Mutating a minibinder against a Streptomyces cytoplasmic protein

The target is a cytoplasmic protein from Streptomyces, and the sequence used here may be a single domain of it.

Target sequence: MQTFLPDPDFRRSALLLDRRRLGKQRVEALQVLRGLTVPGYGWRRHPAVRMWSGYEEALVRYGLEVCRVWREQGHQDSCAASLVAGYAAGRPGAAVRDQSALAAAGELPPWLGDEAFHRSHRSALVRKDRETYADVFPGVPDDLPYVWPSSDREGAAA

Starting minibinder, 86 residues: QIEEDYLEAEDEAFVLYELLEQKGFDEEKAARFIDKFLKKIKKRLKKSKNPKKELKEAFKVLDKLFDAVIDGNEKKFLKKFKKYVR

A model of the two together, with the target as the first chain:
Amino acid sequence: MQTFLPDPDFRRSALLLDRRRLGKQRVEALQVLRGLTVPGYGWRRHPAVRMWSGYEEALVRYGLEVCRVWREQGHQDSCAASLVAGYAAGRPGAAVRDQSALAAAGELPPWLGDEAFHRSHRSALVRKDRETYADVFPGVPDDLPYVWPSSDREGAAA
Amino acid sequence: QIEEDYLEAEDEAFVLYELLEQKGFDEEKAARFIDKFLKKIKKRLKKSKNPKKELKEAFKVLDKLFDAVIDGNEKKFLKKFKKYVR
Repeated sequence: MQTFLPDPDFRRSALLLDRRRLGKQRVEALQVLRGLTVPGYGWRRHPAVRMWSGYEEALVRYGLEVCRVWREQGHQDSCAASLVAGYAAGRPGAAVRDQSALAAAGELPPWLGDEAFHRSHRSALVRKDRETYADVFPGVPDDLPYVWPSSDREGAAA
Repeated sequence: QIEEDYLEAEDEAFVLYELLEQKGFDEEKAARFIDKFLKKIKKRLKKSKNPKKELKEAFKVLDKLFDAVIDGNEKKFLKKFKKYVR
């Protein structure tokens, strides 16, 4: 389970993904949201879920940009509606702001923009499909372990 | 490392489950496909002297199953699935 972020910009990250990674990423964003919001969900303690703790709106915006790029490539998508519905279930009437508005509001995760974090994701993409990603991320090794950042909001509402 | 890679393969199998459901597969049937697939990965890992190679194979198969689901090619999906779990 991962929310691939080779770039701190959500849309740029989505545009960098190949068809397989992009299509899967829609579902994984929804699974991360369920891990944050659904009691007893099987991945709630997974580091890919925990790093978004307290940043559910930002996660939904990430997933919406992934779904948007998927549709722009000519594919159908039902994950965008599921993301919005899952977010709104505890927040009736809430809009999902774009990334620049979230940045201005201080509602982006603090790990977003950390080069070590983003480079570990580029490395993972090269490892998964060198033929596709080696030229996209020149000079990035294929063997860096994932960086799993902490959320400063994890446990705050407990 | 092998444990982390297995958990990643398990996560991708559950992504495939969600995609099957979105494409209108019966929920119980989709769950049985995924359960069978995961059991076969574990069986191959137990028998293999090279578990890294087995996990690489599993990821390649998951990618092909994903392609078949996105392309709406049920025959190709079943053929590749059966070959792996055989």

The site centres on a helical stretch of the target that carries the basic residues R19, R20, R21, K24, R26 and R34, along with G23, V27, E28 and Q31. Target M1, W43, W70, K128 and the segment from H75 to C79 also contribute. The binder meets this surface with helix 1, which holds the mutated positions from 7 to 23, and helix 3, which holds those from 63 to 70.

All structures and binding effects here come from computation, not experiment. Each variant is built on and compared with the reference, meaning the best design so far.

1. K64M is predicted to be helpful. Binder K64 sits close to target R20, placing like charges together, whereas methionine makes no lasting contact with the target. The gain therefore probably comes from removing a repulsion. This variant becomes the reference.

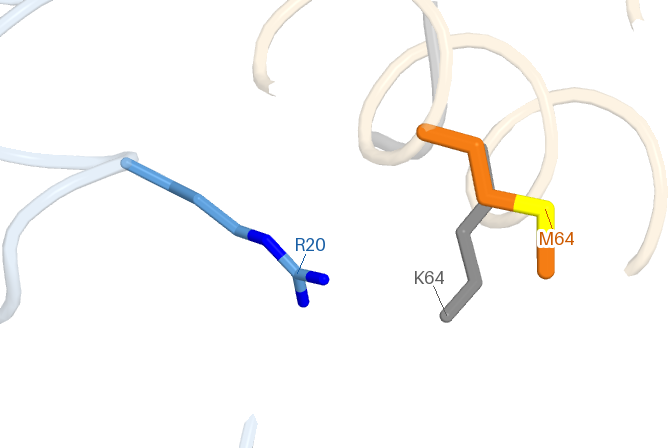
K64M beside target R20, with the old side chain in gray, the new one in orange and the target residue in blue. Dashes in these pictures mark polar contacts in a single prediction; some don't hold up in repeat predictions, and the text doesn't count them.

2. E12K is predicted to be very harmful. Binder E12 forms salt bridges with target K24 and K128, and with lysine in its place the binder can no longer be positioned reliably on the target. There are no new contacts to interpret, but the charge reversal plausibly turns attraction into repulsion. The reference keeps E12.

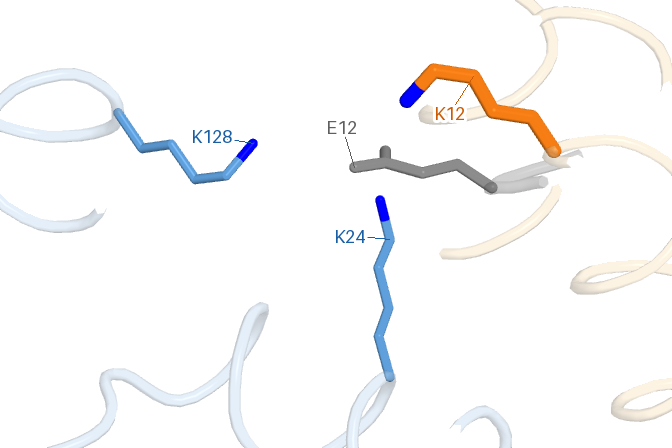
E12K with target K24 and K128.

3. V15T/Q22E/D63N comes out as very harmful in the prediction. Binder T15 still rests against target K24 and V27 but loses E28, while N63 touches target R20 without the aspartate's salt bridges to R20, R21 and K24. Binder E22 gains a salt bridge to target R26 and hydrogen bonds to S78. Elsewhere, binder E12, L19 and F66 lose contact with target K128, V27 and G23, respectively. The losses appear to outweigh the gains, though no single mutation can be blamed, and the set is dropped.

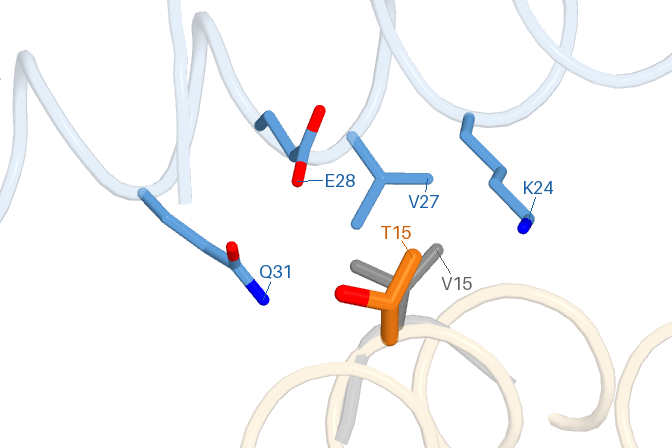
V15T with target K24, V27, E28 and Q31.

4. For F14Y, the predicted effect is harmless, with no real change. Either ring lies against target W43, and the added hydroxyl finds no hydrogen-bond partner on the target. F14 stays.

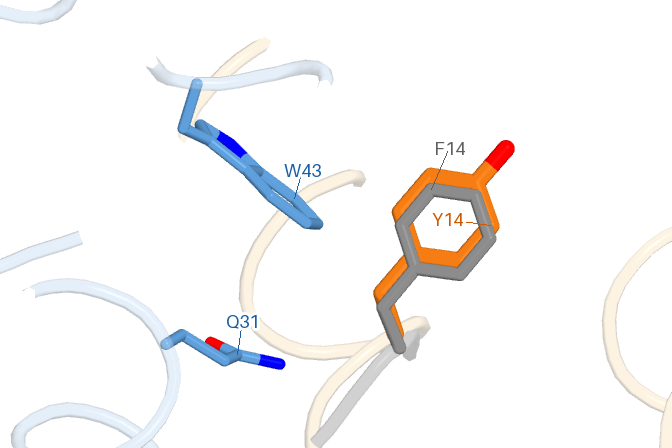
F14Y with target Q31 and W43.

5. D67W is computed to be very harmful. Binder D67 pairs with target R19 and R20, whereas tryptophan lies against those arginines and target W70 without offering a countercharge. The change spreads: binder E18 and E21 gain contacts, but the salt bridges from binder E12 to target K128 and from binder D63 to target R21 disappear. A large ring seems a poor replacement for an acid here, and D67 is retained.

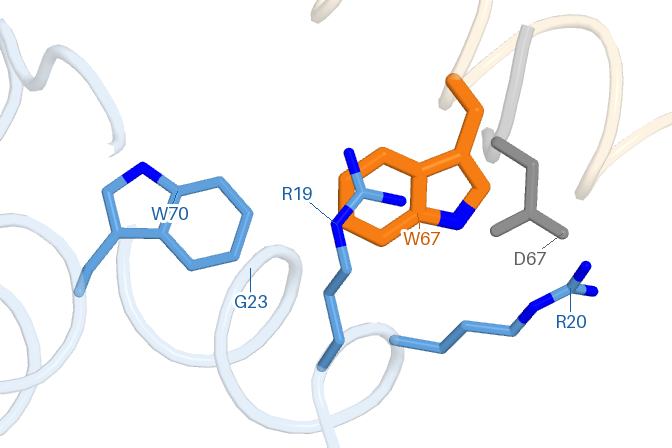
D67W with target R19, R20, G23 and W70.

6. Q22E, now on its own, is predicted to be helpful. The binder's glutamine only grazes target R26, V27, S78 and C79. Glutamate forms a salt bridge with R26 and settles against S78, hydrogen bonding to its backbone and side chain. These gains apparently outweigh the nearby negative charge of target D77, and they suggest that Q22E alone does not account for the loss in variant 3. The reference now carries K64M/Q22E.

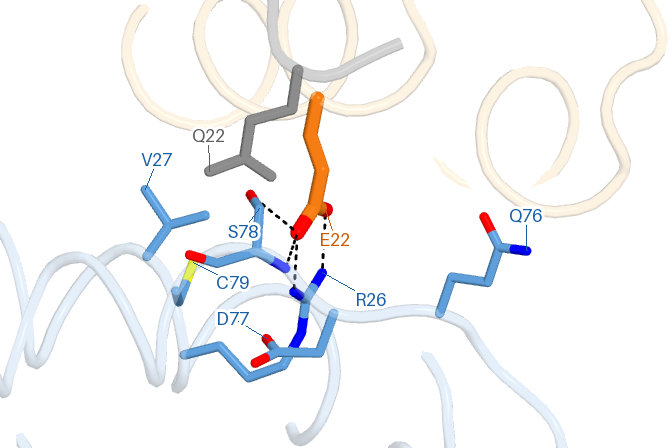
Q22E with target R26, D77, S78 and neighbouring residues.

7. Together, E12D/L19I/I70F have a helpful predicted effect. Binder D12 keeps the salt bridge to target K24, and binder I19 keeps the contact with target V27. Binder I70 touches only target W70, while the larger F70 also reaches target R19 and G23, where the lack of a side chain may leave room for a ring. Meanwhile, binder D63 loses target K24, and binder F66 loses target R20 and G23. The ring is a plausible source of the gain, but this variant does not isolate it. All three mutations join the reference.

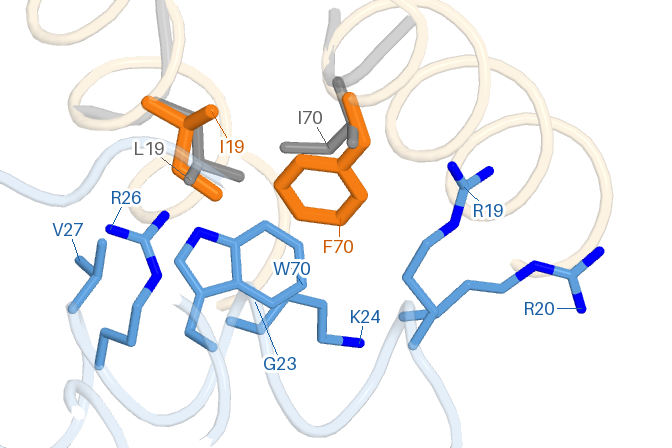
I70F and L19I with target residues including R19, G23, V27 and W70.

8. E22R is predicted to be harmless, about level with the reference. Arginine gives up the salt bridge to target R26 and approaches the like charge of target R34. However, it escapes the repulsion from target D77, keeps the hydrogen bonds to S78, adds hydrogen bonding to S82 and leans on C79. The changes seem to cancel, perhaps because this part of the target offers mixed charges and polar partners. E22 remains.

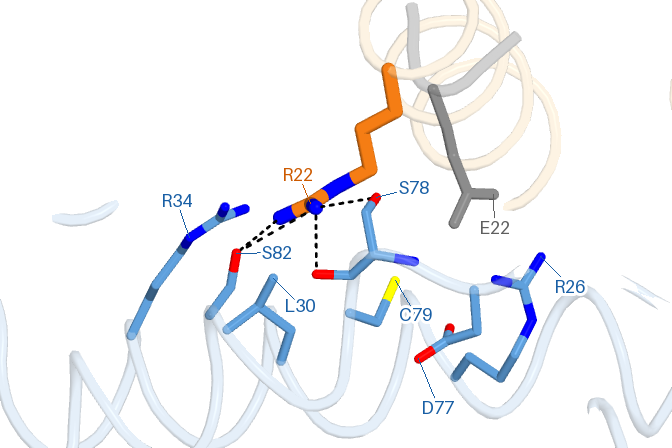
E22R with target residues including R26, R34, D77, S78 and S82.

9. The prediction for F70S is harmful. The small serine only brushes target R19 and W70, giving up the ring's close fit against them and G23. Some contacts return elsewhere, including the salt bridge from binder D63 to target K24, but they evidently do not compensate. This single mutation supports a role for hydrophobic bulk at binder position 70, and F70 is kept.

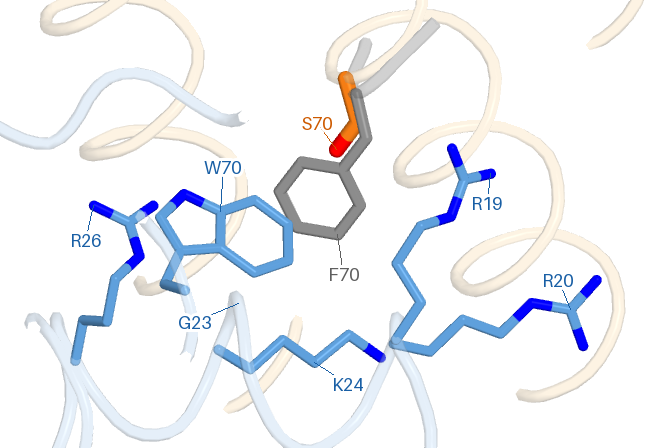
F70S with target R19, G23, W70 and nearby residues.

10. D11Y is expected to be harmless, without bringing a gain. Binder D11 hydrogen bonds to target W43 and the backbone of target M1, whereas tyrosine rests against M1, W43 and H46. Binder E8 also trades its salt bridge with target K128 for a hydrogen bond to the M1 backbone. Surface contact apparently substitutes for the lost polar bonds. The reference is unchanged.

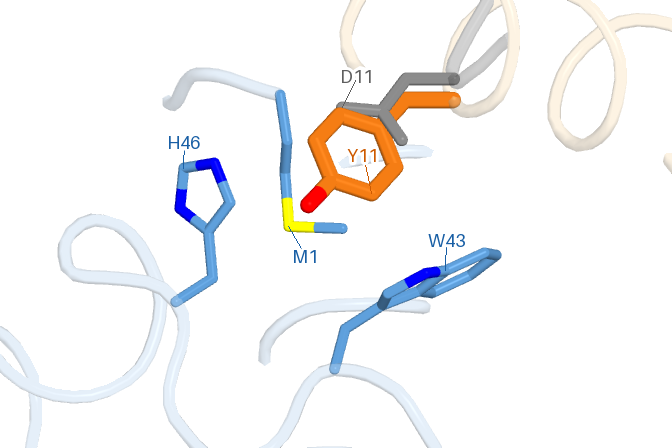
D11Y with target M1, W43 and H46.

11. D11S/F14Y/V15T is a harmless combination that leaves predicted binding about the same. Binder S11 keeps the bond to the backbone of target M1 and still touches W43, though without a hydrogen bond. Binder Y14 only skims target W43, while T15 holds the valine's contacts with target K24 and V27 and adds a hydrogen bond to Q31. Threonine at position 15 is thus tolerated in this setting. None of the three is carried forward.

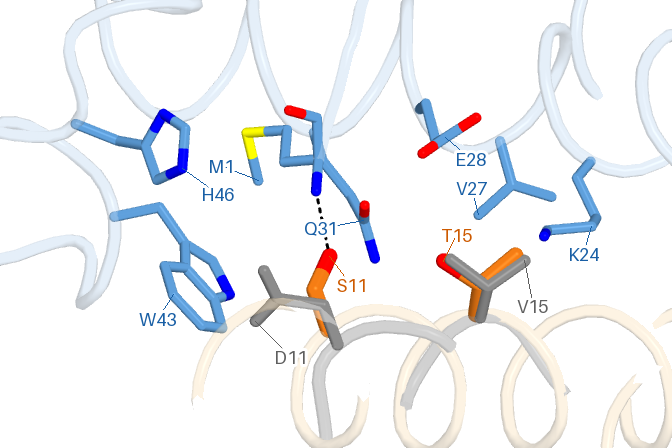
V15T and D11S with target residues including M1, K24, V27, Q31 and W43.

12. K23R is predicted to be harmless, with little effect either way. Binder K23 has no stable partner on the target, and arginine only just reaches target W70 and H75. The swap preserves charge at the rim of the interface, which probably explains the result. K23 stays.

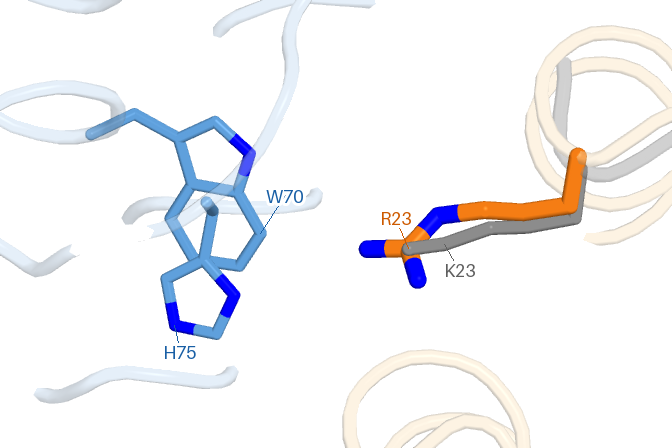
K23R with target W70 and H75.

13. With L7F, the computed outcome is harmless and essentially unchanged. Neither side chain makes a persistent contact with the target, so the ring presumably has nothing to add. The mutation is not kept.

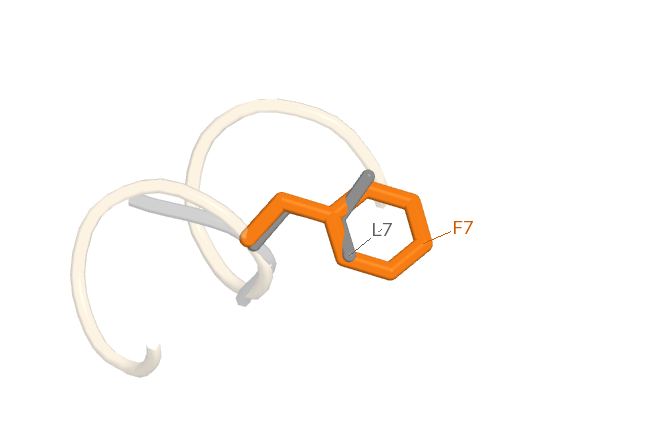
L7F, with no target residue close enough to be drawn.

14. L7F/E10L/E18F is predicted to be harmless overall, matching the reference. Binder F7 just grazes target W43, and position 10 stays out of contact. Binder E18 lies against target V27, hydrogen bonds to Q31 and pairs with R34, whereas F18 keeps V27 and exchanges the polar bonds for contact with target L30 and C79. Binder D11 also shifts a hydrogen bond from target W43 to Q31 and nears the like charge of E28. Hydrophobic contact may offset the polar losses, but the mutations cannot be separated, and none is adopted.

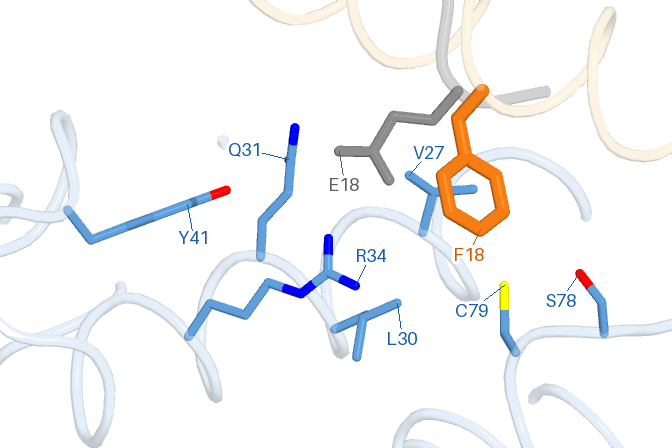
E18F with target residues including V27, L30, Q31, R34 and C79.

15. Taken alone, D63N is harmless in the prediction, with no clear change. Asparagine still lies against target R20 but lacks the salt bridges to R20 and R21, so this charge seems dispensable in the present reference. Each mutation of variant 3 has now been tolerated or helpful elsewhere. That earlier loss may reflect the combination, or a background in which binder D63 also pairs with target K24. D63 is retained.

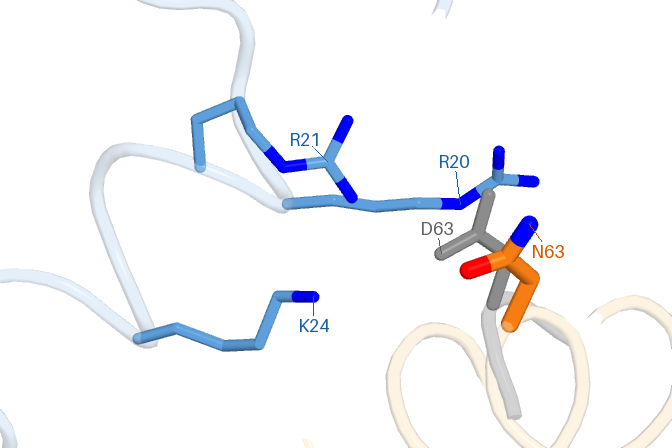
D63N with target R20, R21 and K24.

16. D63F is predicted to be harmful. Like asparagine, phenylalanine touches target R20 and loses the salt bridges to R20 and R21, so these contacts do not explain why it fares worse. A bulky nonpolar ring may suit this charged patch less well than a small polar group does. The variant is set aside.

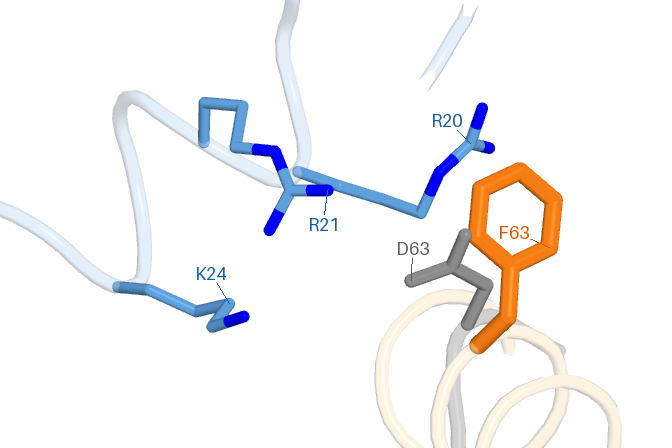
D63F with target R20, R21 and K24.

17. E18D has a harmless predicted outcome, on a par with the reference. The shorter acid keeps the contact with target V27 and the hydrogen bond to Q31 but no longer pairs with R34, while binder V15 gains contact with target E28. As in variant 14, the R34 salt bridge appears optional. E18 remains.

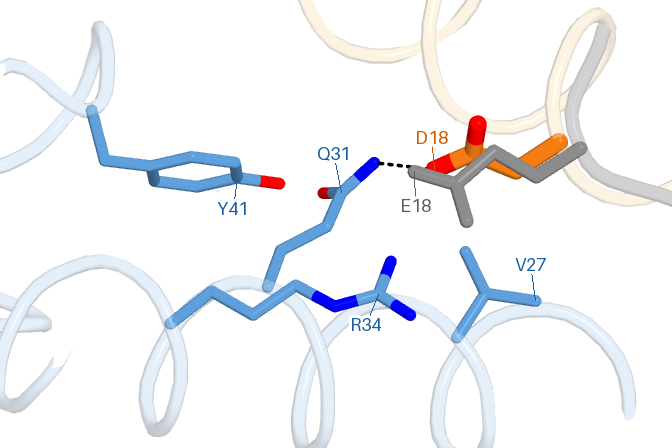
E18D with target V27, Q31, R34 and Y41.

18. V15Q is computed to be harmful. Binder V15 fits against target K24 and V27, whereas glutamine keeps V27, loses K24 and hydrogen bonds to target E28. Since threonine is tolerated in variant 11, the likely problem is the loss of a compact, branched shape more than polarity itself. V15 is kept.

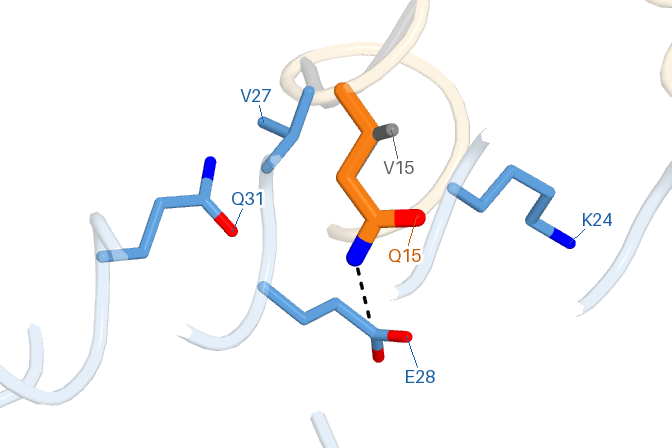
V15Q with target K24, V27, E28 and Q31.

The best design overall is variant 7, which carries E12D/L19I/Q22E/K64M/I70F relative to the start. It is predicted to be far better than the starting design, and its interface is modelled with confidence.

Final sequence: QIEEDYLEAEDDAFVLYEILEEKGFDEEKAARFIDKFLKKIKKRLKKSKNPKKELKEAFKVLDMLFDAVFDGNEKKFLKKFKKYVR

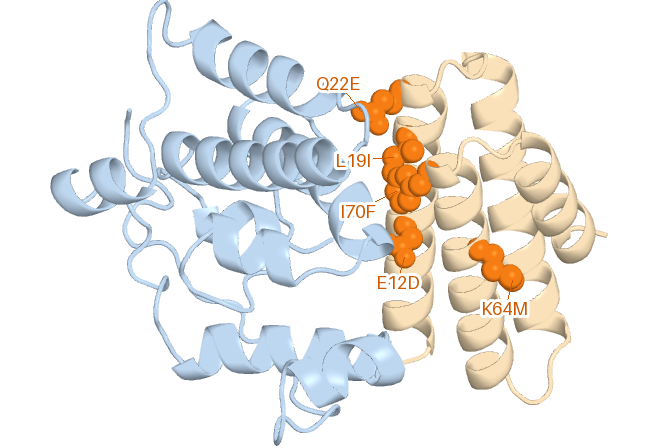
The whole final complex, with the target in pale blue, the binder in pale orange and the side chains that differ from the start as orange spheres.

The predictions favor a binder that presents an acidic face to this largely basic site. Acids are preferred at binder position 12, opposite target K24, and position 67, opposite target R19 and R20. Binder E8 and D71 add salt bridges to target K128 and R19, though neither is tested by mutation. At position 22, the favored side chains hydrogen bond to target S78, with glutamate doing better than glutamine and arginine about matching glutamate. Position 63 suits a small polar residue, either aspartate or asparagine in the final background.

Among these polar contacts, the predictions favor a large hydrophobic side chain at binder position 70, covering target R19, G23 and W70, and a compact, branched one at position 15, against target K24 and V27. An aromatic ring at position 14 meets target W43, and leucine or isoleucine at position 19 meets target V27. Binder positions 11 and 18 accept either polar or aromatic residues, while the changes tried at 7, 10 and 23 make little difference. The binder features to avoid, by these predictions, are lysine at 12 or 64, bulky rings at 63 or 67, glutamine at 15, a residue as small as serine at 70, and V15T/Q22E/D63N together in the early background.